The target is CoA pyrophosphatase from a Deltaproteobacteria bacterium, possibly one domain of it. The binder is a 93-residue helical minibinder.

Target sequence: MAACERRNCLPKSLQRVNKTIPQALRDKLRKVLDRRPLRVIPQREDLARAAVLVPLCIKDGRCHVILIRRASNLPHHAGEISFPGGRVEPQDPSLEETALREACEEVGLDPRDVEVVGRLDEIVTRSRFLITPFVGVIPYPYPLRPDGQEATEVLLLPMEYFHVDRAKVEIWQEGERLERVYFYHCGPWTVWGATAKILKGLFEIVSCGRGP

Starting design: DESDEEALERYFLGMFFMLLLLKDDLDDEEVKKDIVEFFKEQFDDFKEKHGLDVDISPEDFEEMFEELFKVLQSGDDDDFSKKFRKVFLKYIR

Backbone model:
Amino acid sequence: MAACERRNCLPKSLQRVNKTIPQALRDKLRKVLDRRPLRVIPQREDLARAAVLVPLCIKDGRCHVILIRRASNLPHHAGEISFPGGRVEPQDPSLEETALREACEEVGLDPRDVEVVGRLDEIVTRSRFLITPFVGVIPYPYPLRPDGQEATEVLLLPMEYFHVDRAKVEIWQEGERLERVYFYHCGPWTVWGATAKILKGLFEIVSCGRGP
Amino acid sequence: DESDEEALERYFLGMFFMLLLLKDDLDDEEVKKDIVEFFKEQFDDFKEKHGLDVDISPEDFEEMFEELFKVLQSGDDDDFSKKFRKVFLKYIR
């Protein structure tokens, strides 16, 4: 076995001259996410603070997002398709660490294997969470394993499902307020609500080179 | 069951997100060359993995990407998805 032919044995000059397309995509994601104004929502006493990881990988030359199916017996979001993530805990040094910790717990994703490339706009969920989404790039294949407690299935869905033109919109009433709720039908799966809104926003950013 | 044509259409449409990310770098001929080489390799792997019996010549593959690059470089962000599909269908039918 010739050690110089392994990926990690490639000369540094080759890395500097000829970036791979996967590396160029990571660099480009970082640029488009870093150069946009972020919508930050002020903390309110009635909102629980949470963070999610938006994990992307390249499978068969196509960008996929990694999602989980939530257990059917949870008090909130039972059976829903969502990002890995959860509530901030006192020992978390940052919201990014919250997202990475929860992804590790829920799907076995080692934080050291995640390249966080940026943030998305914050949102408030119908379940009264203030969520900060972090976009991360993950190697593929990766031995993702649902925890069996909060997550029962891990899904890899092509990003093409989340084209803005594929979103279905319903108008829901919350007290006196009307709210747009987005739905994406992805084969046998339906992705909706906060998860759909985050994915729609990501697709919009990439389409424009700037956020809406 | 899914036909070979349908599988190819889904494969090529699935590149759309990644090509959107790279659209602002298409003034660089080296970047365009690297993109074509990457997706050609991924397409060849896809064909082998799925046992597809398709005949897209290397010349047609390169021509298809030149058209996709022109769509991306047009600066008209409306209907990119529709324009991409039109290009793909020309080369996979």
């Amino acid at each position: 076995m010739a050690a110089c032919e392994r990926r990690n044995c490639l000369p540094k000059s080759l890395q500097r001259v000829n970036k791979t397309i996967p590396q160029a995509l990571r660099d480009k994601l970082r640029k488009v996410l870093d150069r946009r104004p972020l919508r930050v929502i002020p903390q309110r006493e009635d909102l629980a603070r949470a963070a999610v990881l938006v994990p992307l990988c390249i499978k068969d030359g196509r960008c996929h997002v990694i999602l989980i199916r939530r257990a059917s017996n949870l008090p909130h979001h039972a059976g829903e398709i969502s990002f890995p993530g959860g509530r901030v805990e006192p020992q978390d040094p940052s919201l990014e660490e919250t997202a990475l910790r929860e992804a590790c717990e829920e799907v076995g994703l080692d934080p050291r294997d995640v390249e966080v490339v940026g943030r998305l706009d914050e949102i408030v969920t119908r379940s009264r969470f203030l969520i900060t989404p972090f976009v991360g790039v993950i190697p593929y294949p990766y031995p993702l394993r649902p925890d069996g407690q909060e997550a029962t299935e891990v899904l890899l869905l092509p990003m093409e499902y989340f084209h803005v033109d594929r979103a279905k919109v319903e108008i829901w009433q919350e007290g006196e307020r009307l709210e747009r709720v987005y739905f994406y039908h992805c084969g046998p799966w339906t992705v909706w609500g906060a998860t759909a809104k985050i994915l729609k926003g990501l697709f919009e950013i990439v389409s424009c080179g700037r956020g809406p | 069951d899914e036909s070979d044509e349908e599988a190819l259409e889904r494969y090529f449409l699935g590149m759309f997100f990644m090509l959107l990310l790279l659209k602002d770098d298409l003034d660089d001929e080296e970047v365009k060359k690297d993109i074509v080489e990457f997706f050609k390799e991924q397409f060849d792997d896809f064909k082998e993995k799925h046992g597809l019996d398709v005949d897209i010549s290397p010349e047609d593959f390169e021509e298809m990407f030149e058209e996709l690059f022109k769509v991306l470089q047009s600066g008209d962000d409306d209907d990119f998805s529709k324009k991409f599909r039109k290009v793909f269908l020309k080369y996979i039918r």

The structures and effects described here are computed, not measured: each effect comes from comparing how a prediction model rates the interfaces of two designs.

In the starting design, helix 1 carries most of the interface. Phe17, Met18, Leu20 and Leu21 lie against target helices that include Leu25, Leu29, Phe203 and Val206, and Phe16 meets His163 and Phe203. Asp25 forms a salt bridge with the target's Lys28. Helix 2 adds Phe38 against Ile21 and Pro22, Gln42 at the Gly61 loop, and a Lys49 salt bridge with Asp60. Helix 4 touches only the edge, through Ser81 and the target's His163. One feature looks awkward: the binder's Arg10 sits near Arg62, which has the same charge. This design is the first baseline.

## Variant 1: Y11Q/L20K/Q42M/D77P

Two replacements fall in helix 1, one in helix 2 and one at the start of helix 4. The variant ranks worse, and the baseline stays. Tyr11 packs on Arg62, whereas Gln11 rests on Asp60 and Gly61. Leu20 packs on Phe203, Val206 and Ser207; Lys20 keeps only light contact with Ser207 and Gly209. Met42 still covers Gly61 but loses Gln42's hydrogen bond to its backbone. The binder also shifts, and Phe16 leaves His163 and Phe203. A charged lysine probably suits this greasy patch poorly, though four changes arrive together.

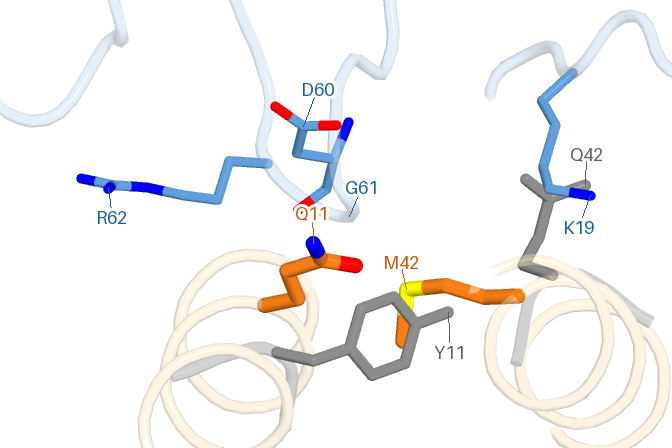
Y11Q and Q42M in close-up, old side chains gray and new ones orange, with target residues Lys19, Asp60, Gly61 and Arg62 in blue; the old binder is laid onto the new pose. Throughout, dashed lines are the polar contacts of just the one model drawn; the discussion ignores those that don't recur across predictions.

## Variant 2: R10D/Y11F/D24E/Q42L

Three replacements sit in helix 1 and one in helix 2. This variant is predicted to bind worse than the baseline, which is kept. Asp10 removes the like charge near Arg62 but finds no steady partner, and Phe11 loses Tyr11's packing on Arg62. Glu24 pairs with the target's Arg35. Leu42 packs on Asp60 and Gly61 without Gln42's hydrogen bond. The pose moves, costing Met18 its contacts with Arg62 and Cys63. The lost polar contact at Gly61 may matter, but the set cannot separate its members.

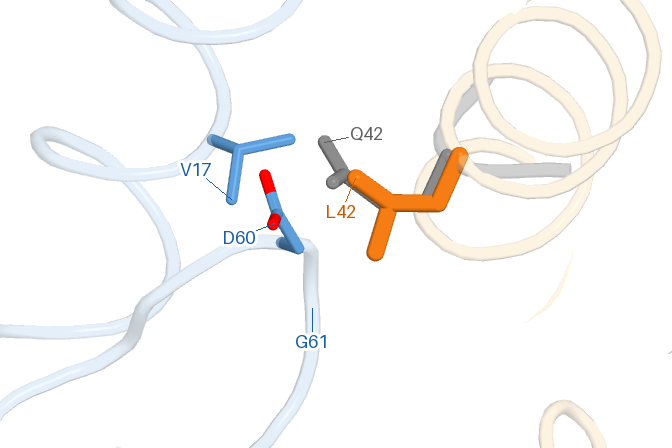
Q42L in close-up, with target residues Val17, Asp60 and Gly61; the old binder is laid onto the new pose.

## Variant 3: L21Y/L22F/I35R/F39R

Helix 1 receives two aromatic residues and helix 2 two arginines. The variant ranks far worse, so the baseline is unchanged. Before the change, Leu21 packs on Leu25, Lys28, Leu29 and Val206, Leu22 packs on Leu25, and Ile35 and Phe39 make only light contact with Ile21 and Gly61. Afterward the model gives no placement reliable enough to read contacts from. Bulkier side chains at a tightly packed spot could be one cause, but nothing here isolates it.

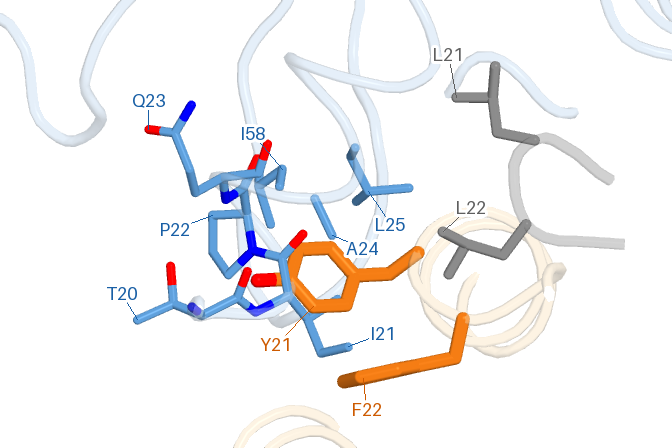
L21Y and L22F in close-up, with target residues Thr20, Ile21, Pro22, Gln23, Ala24, Leu25 and Ile58; the variant is laid onto the earlier design's pose.

## Variant 4: R10D/F38Y

One replacement is in helix 1, the other in helix 2. The pair is expected to enhance affinity and becomes the baseline. Arg10 sits near the like-charged Arg62; Asp10 instead makes a hydrogen bond to Arg62 through its own backbone. Tyr38 keeps Phe38's packing on Ile21, Pro22 and Gly61, and nearby Asp34 now reaches Val17. Relieving the repulsion at Arg62 is a plausible reason, though the two changes are not tested apart.

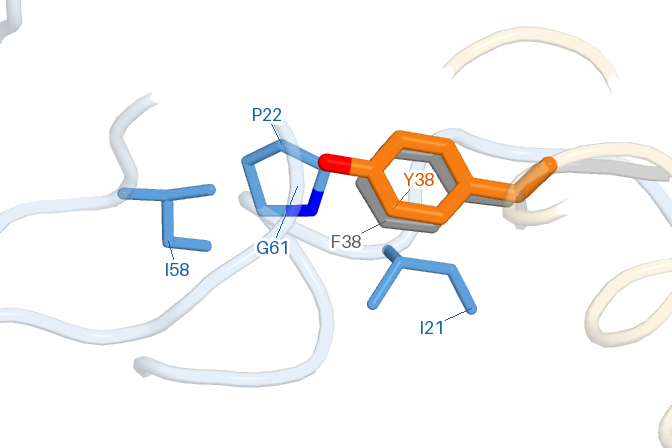
F38Y in close-up, with target residues Ile21, Pro22, Ile58 and Gly61.

## Variant 5: L22M/Q42L/D77P/D78G

The replacements touch helix 1, helix 2 and the start of helix 4. Together they rank worse than the new baseline, which stays. Met22 packs on Ala24 and Lys28 more firmly than Leu22, and Pro77 gains Ser207. Gly78 adds only a light touch at His163 and Asp165. Against these gains, Leu42 lacks Gln42's hydrogen bond to the Gly61 backbone, and Tyr11 loses both its hydrogen bond to the Asp60 backbone and its packing on Arg62. Lost polar contacts at this loop may outweigh the added packing.

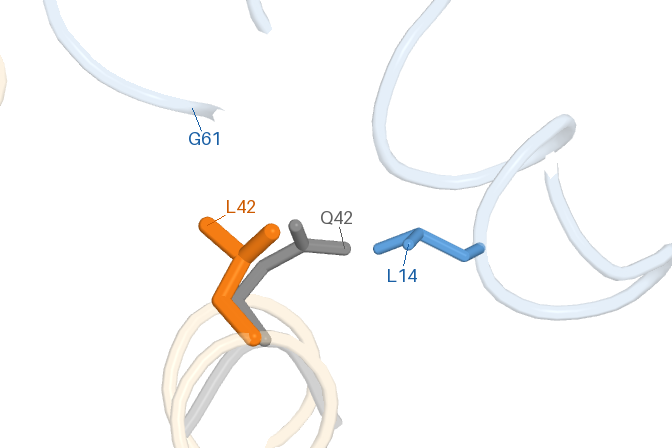
Q42L in close-up, with target residues Leu14 and Gly61; the old binder is laid onto the new pose.

## Variant 6: L20Q/F39L

Helix 1 and helix 2 each take one replacement. The variant is expected to reduce affinity, and the baseline holds. Leu20 packs on Phe203, Val206 and Ser207, while Gln20 only grazes the last two. Leu39 touches Gly61 as lightly as Phe39 did. Met18 also gives up Ile58, Arg62 and Cys63. A polar side chain probably fits the patch around Phe203 less well, although F39L may contribute.

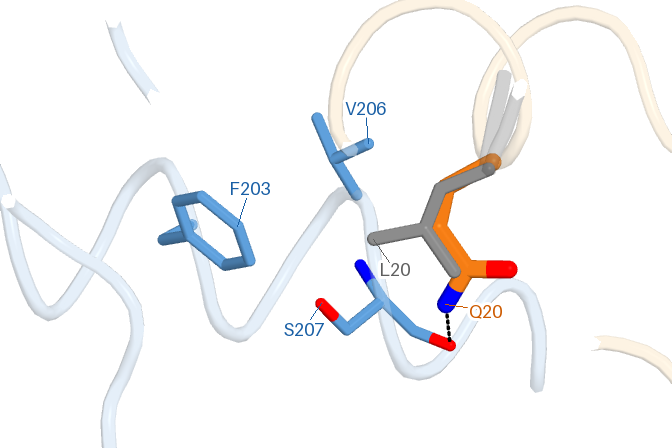
L20Q in close-up, with target residues Phe203, Val206 and Ser207.

## Variant 7: F46R

This single replacement is in helix 2, beside the Asp60–Arg62 stretch. It is predicted to bind far worse, leaving the baseline in place. Phe46 makes only slight contact with Arg62. Arg46 gains a salt bridge with Asp60 but brings a like charge close to Arg62. Tyr11 and Gln42 lose their hydrogen bonds to the backbones of Asp60 and Gly61, and Phe17 leaves Leu202. Repulsion from Arg62 may help explain why the new salt bridge does not pay off.

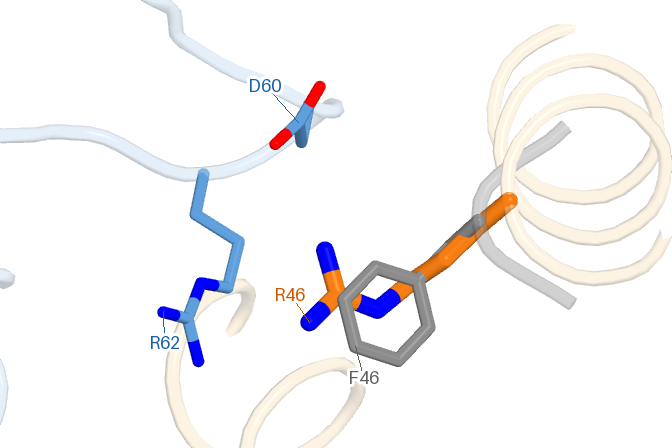
F46R in close-up, with target residues Asp60 and Arg62.

## Variant 8: Q42L

Position 42, in helix 2 facing Gly61, is now changed alone. The variant ranks far worse, and the baseline remains. Leu42 still packs on Gly61, but Gln42's hydrogen bond to that residue's backbone is gone. Tyr11 again loses its contacts with Asp60 and Arg62, and Phe17 loses Leu202. Leucine cannot replace the hydrogen bond, a likely part of the cost in this setting.

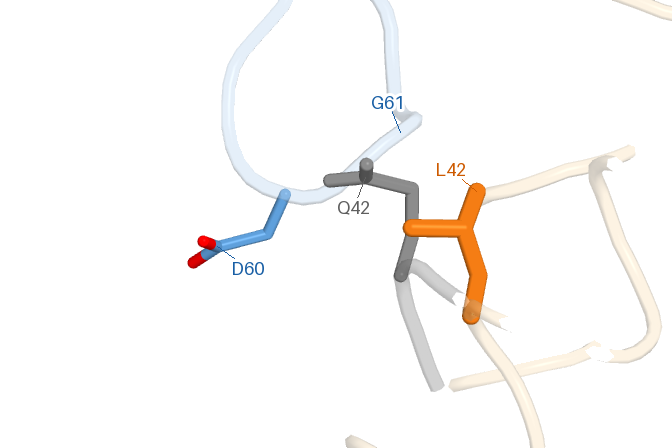
Q42L in close-up, with target residues Asp60 and Gly61.

## Variant 9: F16N/L22A

Both replacements lie in helix 1. The result ranks far worse than the baseline, which is retained. Phe16 packs on His163 and Phe203; Asn16 sits on Glu160 instead. Ala22 loses Leu22's light contacts with Ile21, Ala24 and Lys28. The pose shifts, and Leu20 leaves Val206. Losing the large aromatic ring at position 16 is a plausible cause, but the smaller residue at 22 could share it.

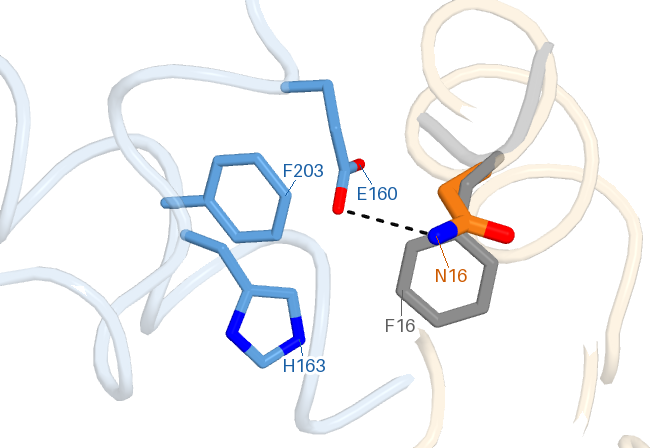
F16N in close-up, with target residues Glu160, His163 and Phe203.

## Variant 10: D79E

This replacement is in helix 4, near the target's Asp165. It ranks about level with the baseline, which is not replaced. Asp79 places a like charge close to Asp165, and Glu79 makes only slight contact there. Ser81 loses its packing on His163. Since the negative charge is kept, little change is unsurprising.

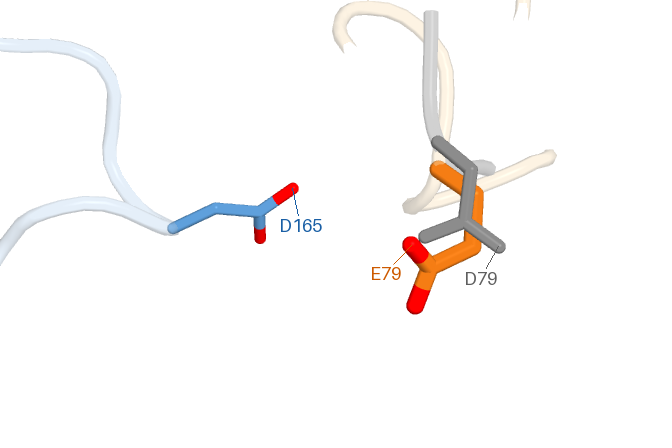
D79E in close-up, with target residue Asp165.

## Variant 11: F39Y

The replacement is in helix 2, at the Gly61 loop. It ranks better and becomes the baseline. Phe39 merely brushes Gly61, whereas Tyr39 packs on it and hydrogen-bonds to its backbone. Elsewhere, Asp24 gains a salt bridge with Arg210 and Gln42 reaches Asp60, while Met18 loses Arg62 and Leu21 loses Leu25. Tyrosine keeps the aromatic ring and adds a polar group, which likely accounts for the firmer hold on Gly61.

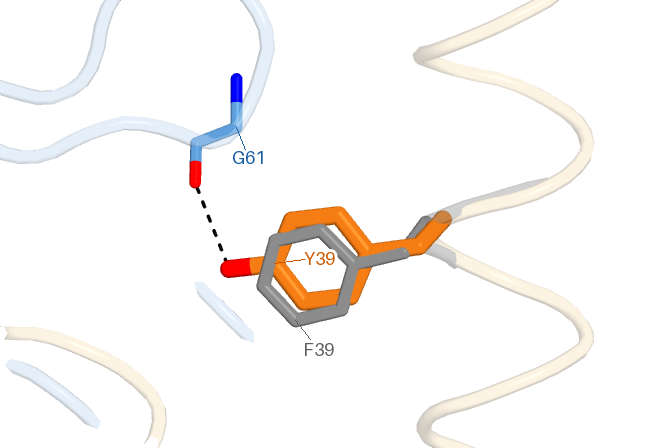
F39Y in close-up, with target residue Gly61.

## Variant 12: M18L/F46R/D78E/D79S

Helix 1 and helix 2 take one replacement each, helix 4 two. The variant shows no clear change in predicted affinity, and the baseline stays. Leu18 keeps Leu25, Ile58 and Cys63 and swaps Ile21 for Arg62. Arg46 again sits near the like-charged Arg62, this time without a salt bridge to Asp60. Ser79 gives up Asp79's backbone hydrogen bond to Asp165 but also the like charge there, and Glu78 has no steady contact. Asp24 loses Arg210. The contacts do not explain why these gains and losses balance.

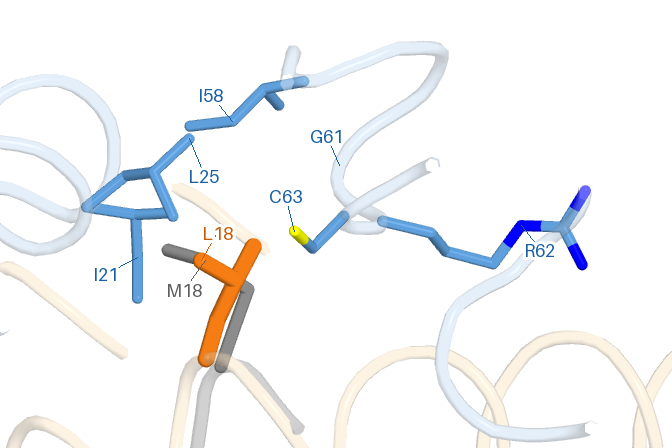
M18L in close-up, with target residues Ile21, Leu25, Ile58, Gly61, Arg62 and Cys63.

## Variant 13: L20F/D25L

Both replacements are in helix 1. The pair is predicted to bind worse, so the baseline is kept. Phe20 packs on Val206, Ser207 and Cys208 but loses Phe203. Leu25 packs on Ala24, giving up Asp25's salt bridge with Lys28. The binder shifts; Asp10 pairs with Arg166, while Tyr11 loses Asp60 and Phe16 loses His163. The missing charge pair at Lys28 is one likely cost, with the larger ring at 20 a possible second.

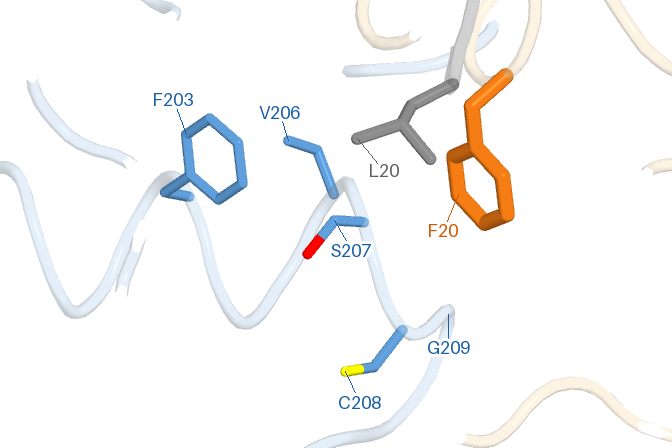
L20F in close-up, with target residues Phe203, Val206, Ser207, Cys208 and Gly209.

## Variant 14: Q42V/F46Y/F80R/V87I

Two replacements are in helix 2 and two in helix 4. The variant is expected to enhance affinity and becomes the baseline. Val42 packs on Asp60 but drops Gln42's hydrogen bond to Gly61. Tyr46 packs on Asp60, which Phe46 only grazed. Arg80 lightly touches Ser207, and position 87 has no steady contact before or after. Lys23 now hydrogen-bonds to the Val206 backbone, and Met18 regains Arg62. Tyr39 may make the loss at position 42 tolerable by holding Gly61 itself, but the four changes cannot be ranked.

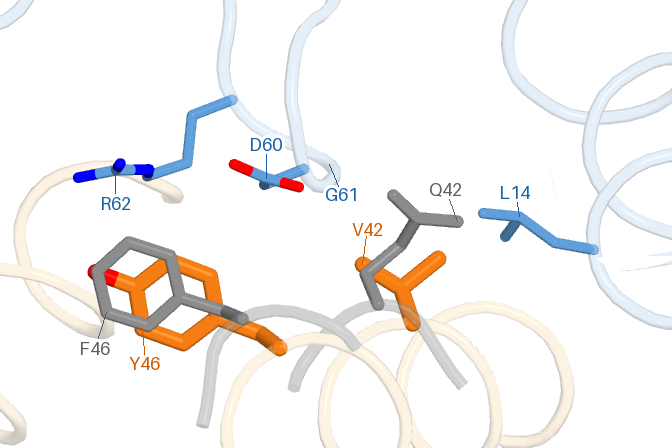
Q42V and F46Y in close-up, with target residues Leu14, Asp60, Gly61 and Arg62.

## Variant 15: L20R/L22I/K23R/R80Q

Three replacements are in helix 1 and one in helix 4. The variant ranks worse, and the baseline stands. Arg20 only skims Ser207, where Leu20 packs on Phe203 as well. Ile22 gains firmer packing on Ala24, but Arg23 loses Lys23's hydrogen bond to the Val206 backbone, and Gln80 makes no steady contact. The pose shifts, and Phe16 leaves His163 and Phe203. Charge at position 20 again seems a poor match for its greasy surroundings, though it is not isolated.

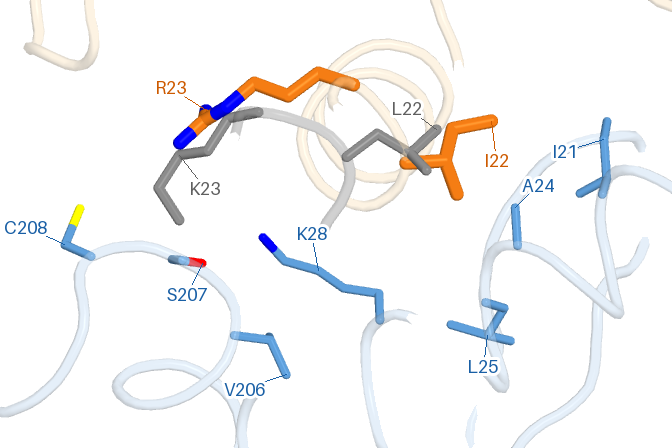
L22I and K23R in close-up, with target residues Ile21, Ala24, Leu25, Lys28, Val206, Ser207 and Cys208.

## Final design

The best design overall is variant 14, which carries R10D/F38Y/F39Y/Q42V/F46Y/F80R/V87I and ranks far better than the start.

Final sequence: DESDEEALEDYFLGMFFMLLLLKDDLDDEEVKKDIVEYYKEVFDDYKEKHGLDVDISPEDFEEMFEELFKVLQSGDDDDRSKKFRKIFLKYIR

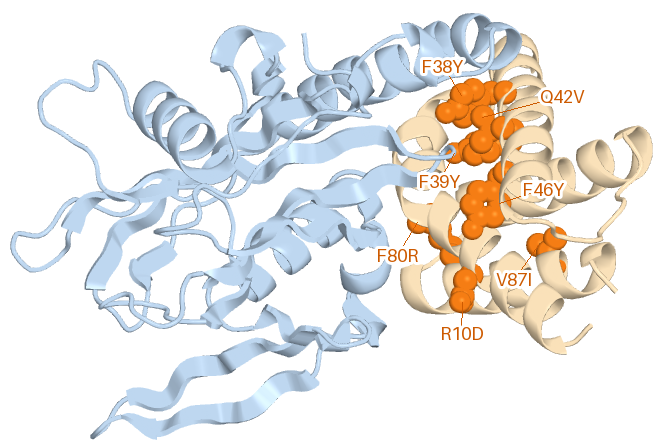
The whole final complex, target pale blue and binder pale orange, with side chains that differ from the start shown as orange spheres.

## What this target wants from a binder

The predictions favor a greasy helix 1. Phe16 belongs near His163 and Phe203, and Phe17, Met18, Leu20 and Leu21 cover the surface from Leu25 to Val206. At position 20, lysine, glutamine, arginine and phenylalanine all appear in variants that rank worse, so leucine is the safest choice, although none was tested alone. Keeping Asp25 opposite Lys28 also looks sensible.

At the Asp60–Arg62 loop, the predictions favor aromatic side chains that can also make polar contacts. Tyr39 has the clearest support, because it was tested alone. Tyr11, Tyr38 and Tyr46 fit the same pattern with less certainty. Position 42 depends on its setting: leucine alone is costly while Phe39 is present, yet valine is accepted alongside Tyr39 and other changes.

Near Arg62, added positive charge is best avoided. Arg46 alone ranks far worse, though it is neutral within a later group, and replacing Arg10 with aspartate accompanies one gain and one loss. Helix 4 offers less to work with: its contacts are sparse, and D79E changes little.